# An antibody Fv against a Calx-beta domain-containing protein

The target was a Calx-beta domain-containing protein from the FCB group of bacteria, and the sequence used may represent a single domain.

Target sequence: MDTYKALKSKTVTVAGGGGFSETVTYQVPPAAKTQVGGGSGPVPSPLATSVNTQALVTSLYVCNTSAPTVGAAKLTVQVSNYDASSPVVTTLYSDLYVYGDTTFAVTLNLTLKESDELRVTIDQLGSDIPVIDITIFGIEMVTGVGPHA

Starting Fv: VH: DVQLQESGPSLVKPSQTLSLTCSVTGDSITRNYNSWIRKFPGNRLEYMGYVNFNGALNYNPSLKSRISITRDTSKNQYYLDLNSVTTEDTATYYCANNPFLYWGQGTLVTVSA VL: DIVLTQSPATLSVTPGNSVSLSCRASQSVENDLHWYQQKSHESPRLLIKFALTLLSGIPSRFSGSGSGTDFTLSINSVETEDFGMYFCQQSEKMPFTFGGGTKLEIK

Folding the sequences together gives this model.
Amino acid sequence: MDTYKALKSKTVTVAGGGGFSETVTYQVPPAAKTQVGGGSGPVPSPLATSVNTQALVTSLYVCNTSAPTVGAAKLTVQVSNYDASSPVVTTLYSDLYVYGDTTFAVTLNLTLKESDELRVTIDQLGSDIPVIDITIFGIEMVTGVGPHA
Amino acid sequence: DVQLQESGPSLVKPSQTLSLTCSVTGDSITRNYNSWIRKFPGNRLEYMGYVNFNGALNYNPSLKSRISITRDTSKNQYYLDLNSVTTEDTATYYCANNPFLYWGQGTLVTVSA
Amino acid sequence: DIVLTQSPATLSVTPGNSVSLSCRASQSVENDLHWYQQKSHESPRLLIKFALTLLSGIPSRFSGSGSGTDFTLSINSVETEDFGMYFCQQSEKMPFTFGGGTKLEIK
């Protein structure tokens, strides 16, 4: 049964010293595999039940946990869609500011396929180093069931 | 199709600045990370840093005093400058983008007197 | 810096057999661990992103597993074209780091 959960959670802390950028990425994983064998050495041919995974990304929370006097951070949110042979990167939010002791929260209704990515980039804006908590919520859903060998 | 091509001198003298260009076709450098990576003799890879889609930088701390990465969005190019090189900077230099999915062919730079 | 330790340093295998390559991180990288192949005189090629996801165009005999600190690249029924260097790389924390590599060679 699929449930709402944190798909990705991360605290970003930026080392001082001018221009800094860090990206937190949630990537829709492949469906879980059943693996046979174990221990060290060559692994016997693992068999996998291949199913596709989709994700409904429902919300994004970005909290600048620093004091109000600590510098703001700039937020960019992008999606990388893997269609055909090449990914396509598009921007959902650009140049959003998250000031110290504030939270940016947004409801999303993104359906992402296996291998697609949601990228959250945090840029330092001043000389102060903010501490940013990022949480992405949603549901990972299993679609399709394929035979395995 | 995205393609990356490194260009620049293959021989640099110690104490000089190593300067390389990455030319990108097939996508805009304003949509991805634009990274520099080098491979030393002996197969050790080192991530040097990037200039992001919006011009923000992130450098490997071990290189921070010597490295500069810049870009020209009108030419869809980005650049590496590494100052004060020594023979220990001899390596094959790669540019890469879209979290390392697309790599250039690499260019060997030898630092020798 | 997060240290990635790959083992073994060299793995000799007869084509047709299966192998596993190990990558261990000095601290958790969650699933921000990627696998590359580099053949002689070529650029690295991304095989697996985020520990588990096989890139389009990579043969299905390759698979990845693990999370946190311990990761494995598995090759089911190695073919002659698979020989070369394999590197793991983490993107959890800057500076991004690479493992020392595993050389896969014909036995």

The site lay mainly on β-strands, including Lys8, Lys10, Ser21 to Thr23, Thr25, Gln27, Glu117, Arg119 and Asp123, with loop residues such as Gly19, Phe20 and Pro30 alongside. All structures and outcomes described here were computed, and none was measured in an assay.

Antibody residues are marked HC (heavy chain) or LC (light chain) and numbered sequentially along each chain; unmarked residues belong to the target. Each round was compared with the reference, the best design up to that point.

## Round 1. HC p.Tyr50Gly

HC p.Tyr50Gly, in CDR-H2, ranked far lower than the starting design. The tyrosine had packed against Ser21 and hydrogen-bonded to its backbone, whereas the glycine variant could not be placed reliably on the target. Removing the side chain probably cost both a packing surface and a polar anchor.

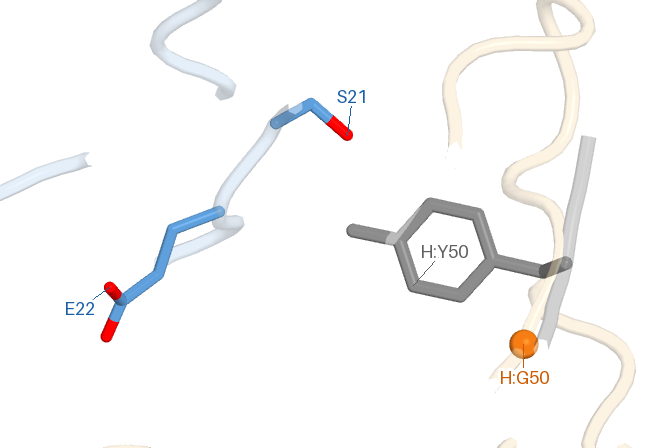
HC p.Tyr50Gly near Ser21 and Glu22, with the old side chain in gray, the new residue in orange and target residues in blue. The close-ups each come from a single predicted structure, whose polar contacts are dashed; the text counts only contacts that most of the models share.

## Round 2. LC p.Thr53Val

In CDR-L2, LC p.Thr53Val was predicted to destabilize the complex greatly. Threonine had hydrogen-bonded to Gln27 and packed against Gln27 and Ser115; with valine, no dependable binding mode emerged. Valine has nearly the same shape but no hydroxyl, which suggested that the hydrogen bond mattered.

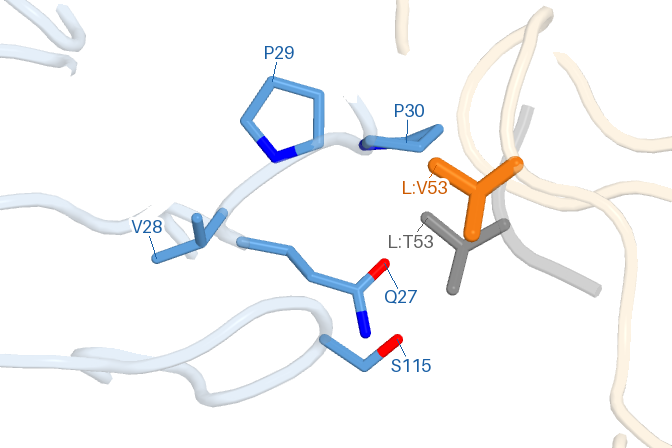
LC p.Thr53Val with Gln27, Pro30 and Ser115.

## Round 3. LC p.Thr53Ser

Predicted affinity was lower with LC p.Thr53Ser. Serine kept the hydrogen bond to Gln27 but lost the packing on Gln27 and Ser115, and a bond from LC Lys49 to Ser115 also disappeared. Together with the valine result, this implied that the position used both threonine's hydroxyl and its methyl, with the hydroxyl the more important.

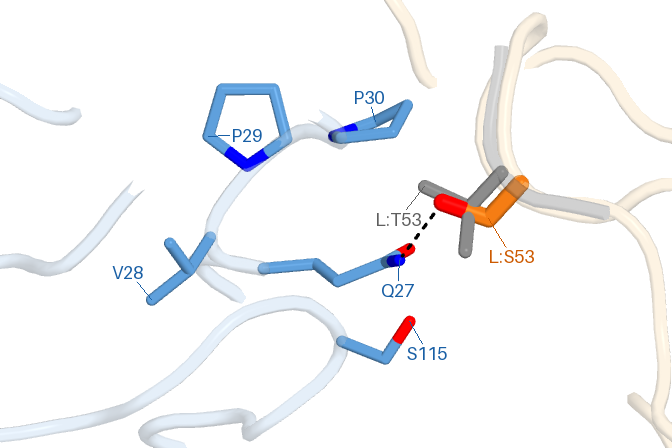
LC p.Thr53Ser with Gln27, Pro30 and Ser115.

## Round 4. LC p.Lys49Thr

The framework substitution LC p.Lys49Thr ranked far below the reference. Lysine had formed a salt bridge with Glu117, hydrogen-bonded to Tyr82 and Ser115, and packed against both of these and Gln27. The variant's orientation on the target was uncertain, plausibly because threonine offers neither the reach nor the charge for that network.

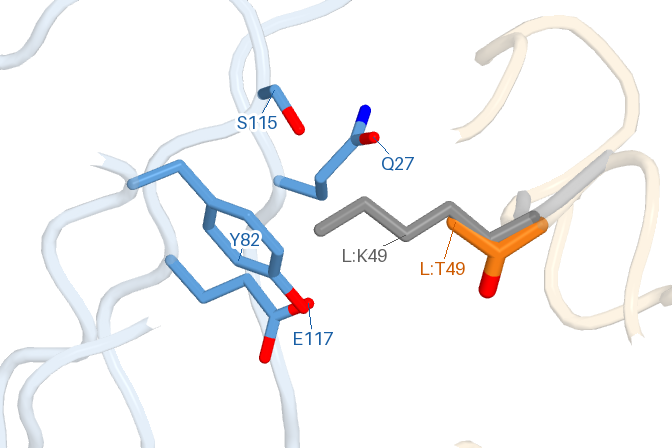
LC p.Lys49Thr, overlaid on the earlier design's pose, with Gln27, Tyr82, Ser115 and Glu117.

## Round 5. HC p.Tyr33Leu and HC p.Asn58Thr

Combining HC p.Tyr33Leu in CDR-H1 with HC p.Asn58Thr in CDR-H2 gave a much lower predicted affinity. The tyrosine had packed on and hydrogen-bonded to Thr23, while the asparagine had lain against Phe20 and bonded to the Ser21 backbone. No convincing complex was obtained, and the effects of the two substitutions could not be separated.

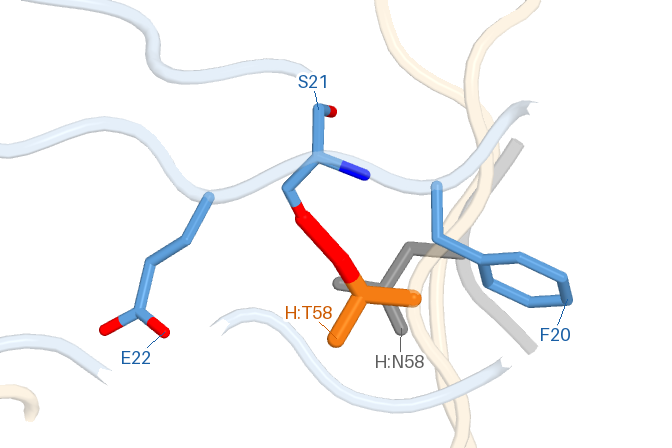
HC p.Asn58Thr with Phe20, Ser21 and Glu22.

## Round 6. LC p.Asp32Glu

LC p.Asp32Glu, in CDR-L1, was predicted to stabilize the complex and became the reference. Glutamate retained aspartate's salt bridge with Lys8, although LC Glu30 lost its own bridge to that lysine and LC Glu92 stopped packing on Lys10. The extra methylene may have let the carboxylate meet Lys8 more comfortably, but the contacts alone did not explain the gain.

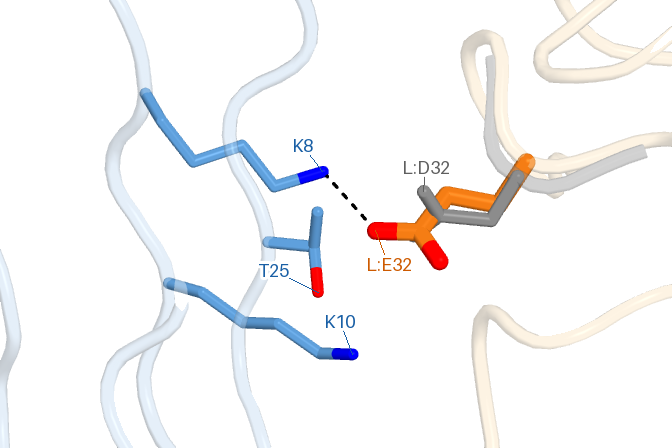
LC p.Asp32Glu with Lys8, Lys10 and Thr25.

## Round 7. HC p.Leu57Phe

HC p.Leu57Phe, in CDR-H2, left the ranking about the same and was not kept. Leucine had made backbone-to-backbone hydrogen bonds with Phe20 and Ser21; phenylalanine made them with Gly19 and Ser21 and packed on Gly19 and Phe20. HC Asn58 gained a bond to Glu22, while LC Met94 lost its packing there. The additional aromatic contact brought no net benefit.

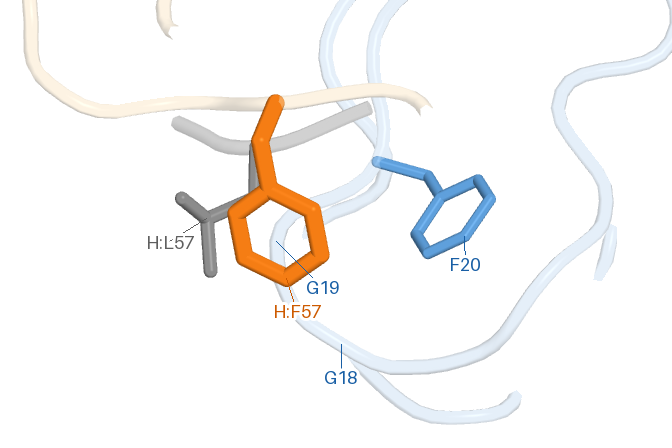
HC p.Leu57Phe with Gly18, Gly19 and Phe20.

## Round 8. HC p.Asn32Arg

Predicted affinity fell sharply with HC p.Asn32Arg in CDR-H1. Asparagine had only grazed Val89 and Arg119, yet the arginine variant found no well-defined placement. A long, positive side chain may have been crowded here or repelled by Arg119.

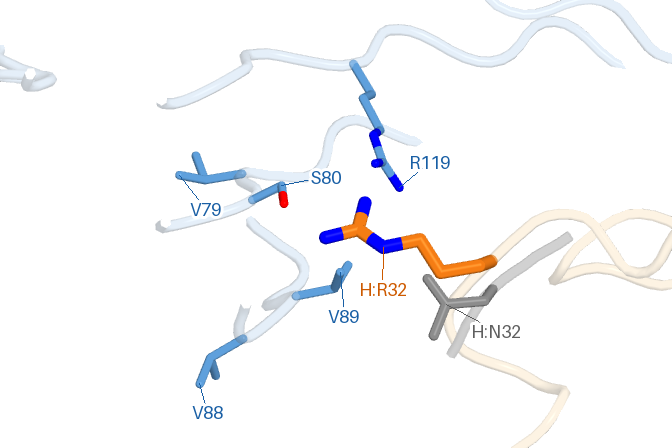
HC p.Asn32Arg, overlaid on the earlier design's pose, with Val88, Val89 and Arg119.

## Round 9. HC p.Tyr33Arg

At the next CDR-H1 position, HC p.Tyr33Arg ranked about level with the reference and was set aside. Tyrosine's hydrogen bond and packing on Thr23 gave way to a glancing contact, and LC Met94 no longer packed on Glu22. The tyrosine's interactions therefore appeared dispensable.

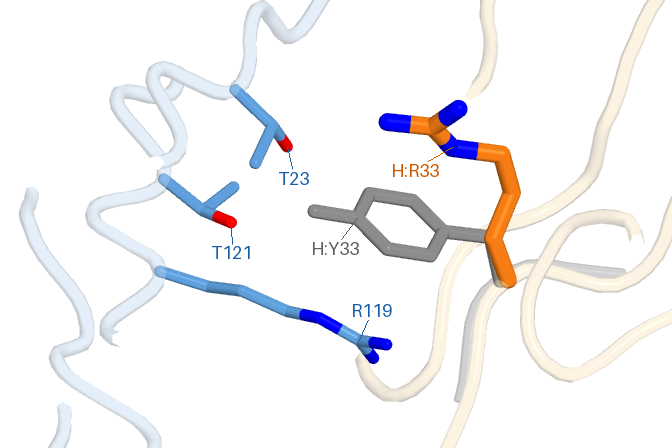
HC p.Tyr33Arg with Thr23, Arg119 and Thr121.

## Round 10. HC p.Phe53Asn

With HC p.Phe53Asn in CDR-H2, predicted affinity was essentially unchanged, and the reference stood. The ring had packed on Thr76, Gln78 and Thr121, whereas asparagine only brushed Thr76 and Gln78. LC Met94 again lost its packing on Glu22, but HC Asn54 gained a hydrogen bond to Thr76. On this polar patch, the new bond may have offset the lost packing.

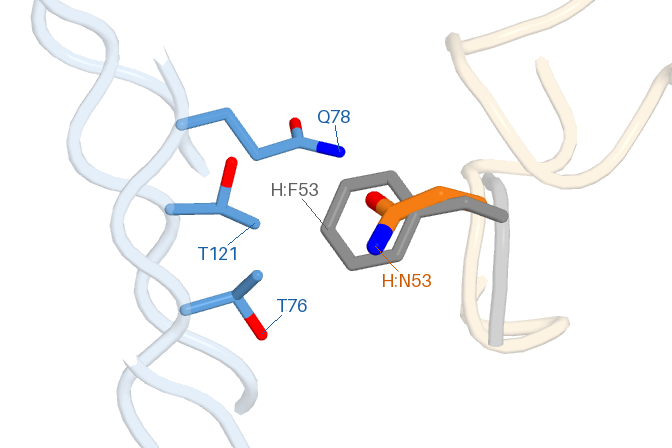
HC p.Phe53Asn with Thr76, Gln78 and Thr121.

## Round 11. HC p.Pro99Gln

HC p.Pro99Gln, in CDR-H3, ranked higher and was carried forward. Proline had made only marginal contact with Arg119; glutamine hydrogen-bonded to both Thr25 and Arg119. Its long, neutral side chain ends in an amide that can donate and accept hydrogen bonds, which probably suited these partners. Elsewhere, HC Asn54 gained a bond to Thr76, while LC Lys49 lost its bonds to Ser115 and its packing on Gln27.

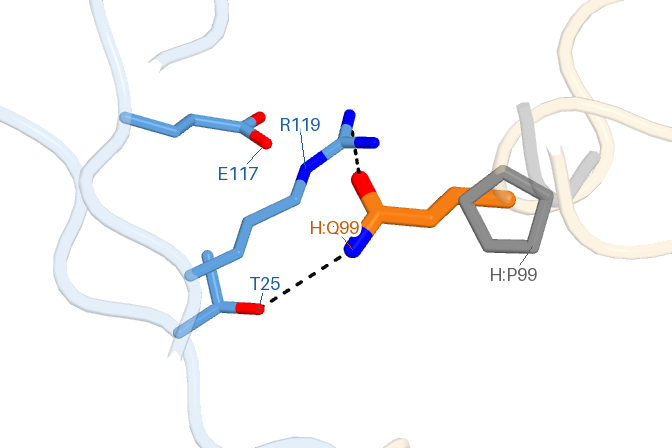
HC p.Pro99Gln with Thr25, Glu117 and Arg119.

## Round 12. LC p.Ala51Val

The CDR-L2 substitution LC p.Ala51Val was predicted neither to stabilize nor to destabilize the complex appreciably, and it was not adopted. Neither alanine nor valine touched the target consistently. Nearby LC Thr53 regained packing on Gln27, without a discernible advantage.

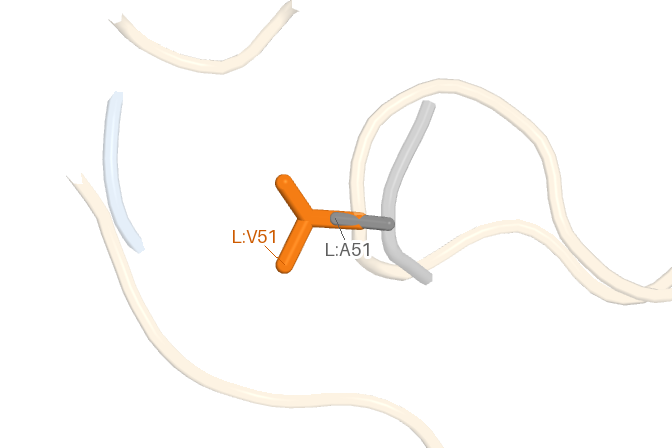
LC p.Ala51Val, with no target residue close enough to be drawn.

## Round 13. HC p.Asn52Leu and HC p.Phe53Val

The CDR-H2 pair HC p.Asn52Leu and HC p.Phe53Val ranked far lower. The asparagine had hydrogen-bonded to Ser21 and Asp123, the ring had covered Thr76, Gln78 and Thr121, and their replacement left the binding mode unresolved. Since the ring had been dispensable in round 10, loss of the amide was a plausible cause, but neither substitution was tested alone.

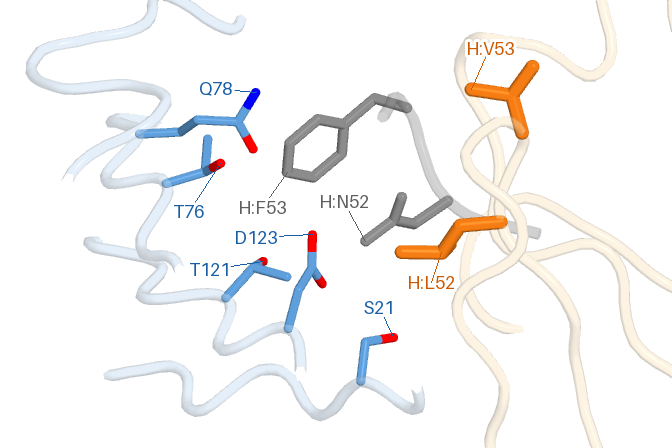
HC p.Asn52Leu and HC p.Phe53Val with Ser21, Thr76, Gln78, Thr121 and Asp123.

## Round 14. LC p.Ser91Pro

LC p.Ser91Pro, in CDR-L3, was predicted to destabilize the complex severely. Serine had only skimmed Lys10, and proline made no persistent contact. On the other chain, HC Asn54 lost its bond to Thr76 and HC Ala56 its packing on Asp123. Proline restricts the backbone and lacks an amide hydrogen, so it may have distorted the loop and shifted the Fv.

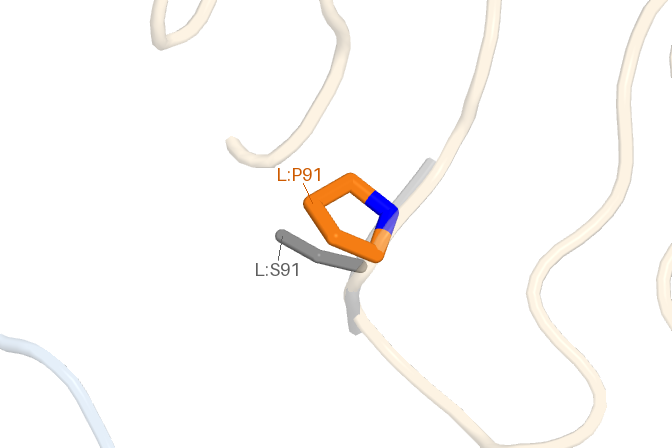
LC p.Ser91Pro, with no target residue within drawing range.

## Round 15. HC p.Tyr33Thr and LC p.Ala51Val

Predicted affinity was higher when HC p.Tyr33Thr in CDR-H1 accompanied LC p.Ala51Val in CDR-L2, and both entered the reference. The tyrosine had hydrogen-bonded to Thr23 and Thr121 and packed on Thr23, but neither new residue held a lasting target contact. Instead, the backbones of HC Arg31 and LC Ser91 gained bonds to Gln78 and Lys10, respectively, and LC Thr53 packed on Gln27. Bonds from HC Asn52 to Asp123 and from HC Asn54 to Thr76 were lost.

The valine alone had been neutral in round 12, pointing to the threonine or to the combination. A smaller side chain at HC position 33 may have let the Fv settle differently.

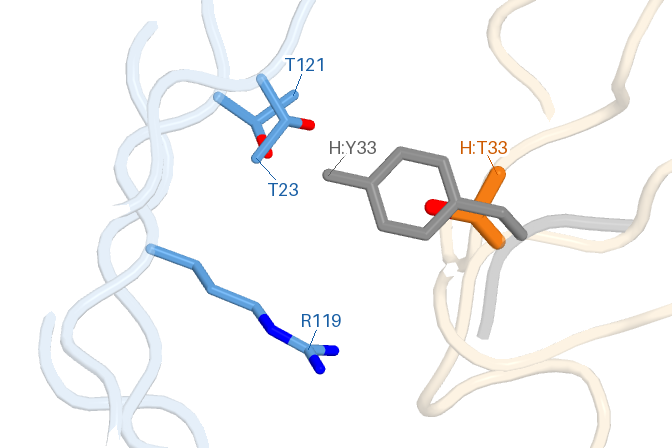
HC p.Tyr33Thr with Thr23, Arg119 and Thr121.

## Round 16. HC p.Leu57Asp

HC p.Leu57Asp, in CDR-H2, ranked below the reference. Leucine's backbone had paired with Gly19 and Ser21, but aspartate's paired only with Ser21. Also lost were the bonds from LC Ser56 to the Ala84 backbone and from LC Ser91 to Lys10, along with LC Met94 packing on Glu22. Aspartate generally favors strand geometry less than leucine does, which may have loosened the pairing.

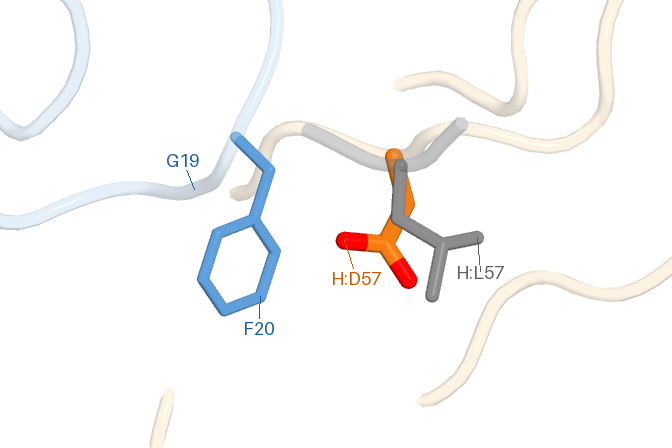
HC p.Leu57Asp with Gly19 and Phe20.

## Round 17. HC p.Leu57Phe

On this reference, HC p.Leu57Phe lowered predicted affinity, although it had been neutral in round 7. It preserved the backbone bonds to Gly19 and Ser21 and added packing on Gly19 and Phe20, while HC Asn58 also packed on Phe20. As with aspartate, however, the LC Ser56 and LC Ser91 bonds disappeared. Local gains seemed to come at the expense of the fit across the light chain.

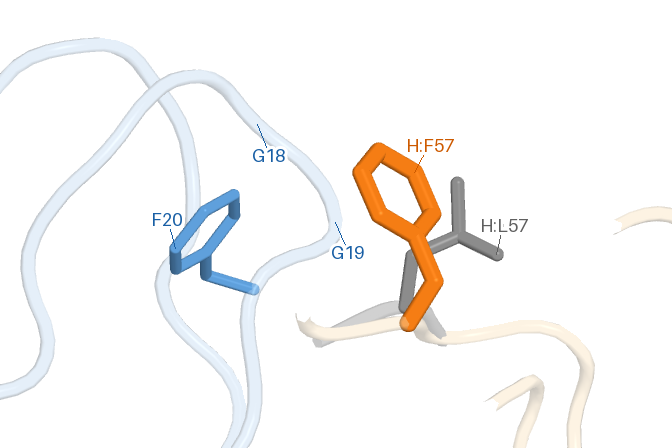
HC p.Leu57Phe with Gly18, Gly19 and Phe20.

## What the predictions favored

The best design was that of round 15, carrying HC p.Tyr33Thr, HC p.Pro99Gln, LC p.Asp32Glu and LC p.Ala51Val. It ranked far higher than the start, and its interface was predicted with confidence.

Final Fv: VH: DVQLQESGPSLVKPSQTLSLTCSVTGDSITRNTNSWIRKFPGNRLEYMGYVNFNGALNYNPSLKSRISITRDTSKNQYYLDLNSVTTEDTATYYCANNQFLYWGQGTLVTVSA VL: DIVLTQSPATLSVTPGNSVSLSCRASQSVENELHWYQQKSHESPRLLIKFVLTLLSGIPSRFSGSGSGTDFTLSINSVETEDFGMYFCQQSEKMPFTFGGGTKLEIK

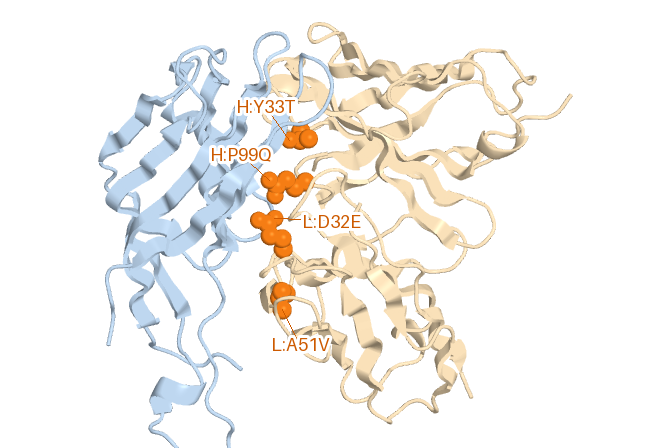
The final complex, with the target in pale blue, the Fv in pale orange and side chains differing from the start as orange spheres.

The predictions favored polar side chains of well-matched length and charge. On the light chain, LC Glu32 bridged Lys8 and Lys10, LC Lys49 paired with Glu117 despite lying near Arg119, and LC Thr53 supplied both a hydroxyl and packing for Gln27. On the heavy chain, the amide of HC Gln99 bonded to Thr25 while the residue packed on Arg119. HC Tyr50 and HC Asn52 engaged Ser21, and HC Leu57 paired with the target backbone, with neither replacement improving on leucine. HC positions 33 and 53 were more permissive, and the best design had a small residue at the former.

The predictions disfavored removing the HC Tyr50 side chain, replacing LC Lys49 with threonine, or stripping either the hydroxyl or the methyl from LC Thr53. They also argued against arginine at HC position 32, proline at LC position 91, and the paired substitutions at HC positions 52 and 53 or 33 and 58. Extra local packing was no guarantee of higher predicted affinity, so each substitution was best judged by its effect on the whole interface.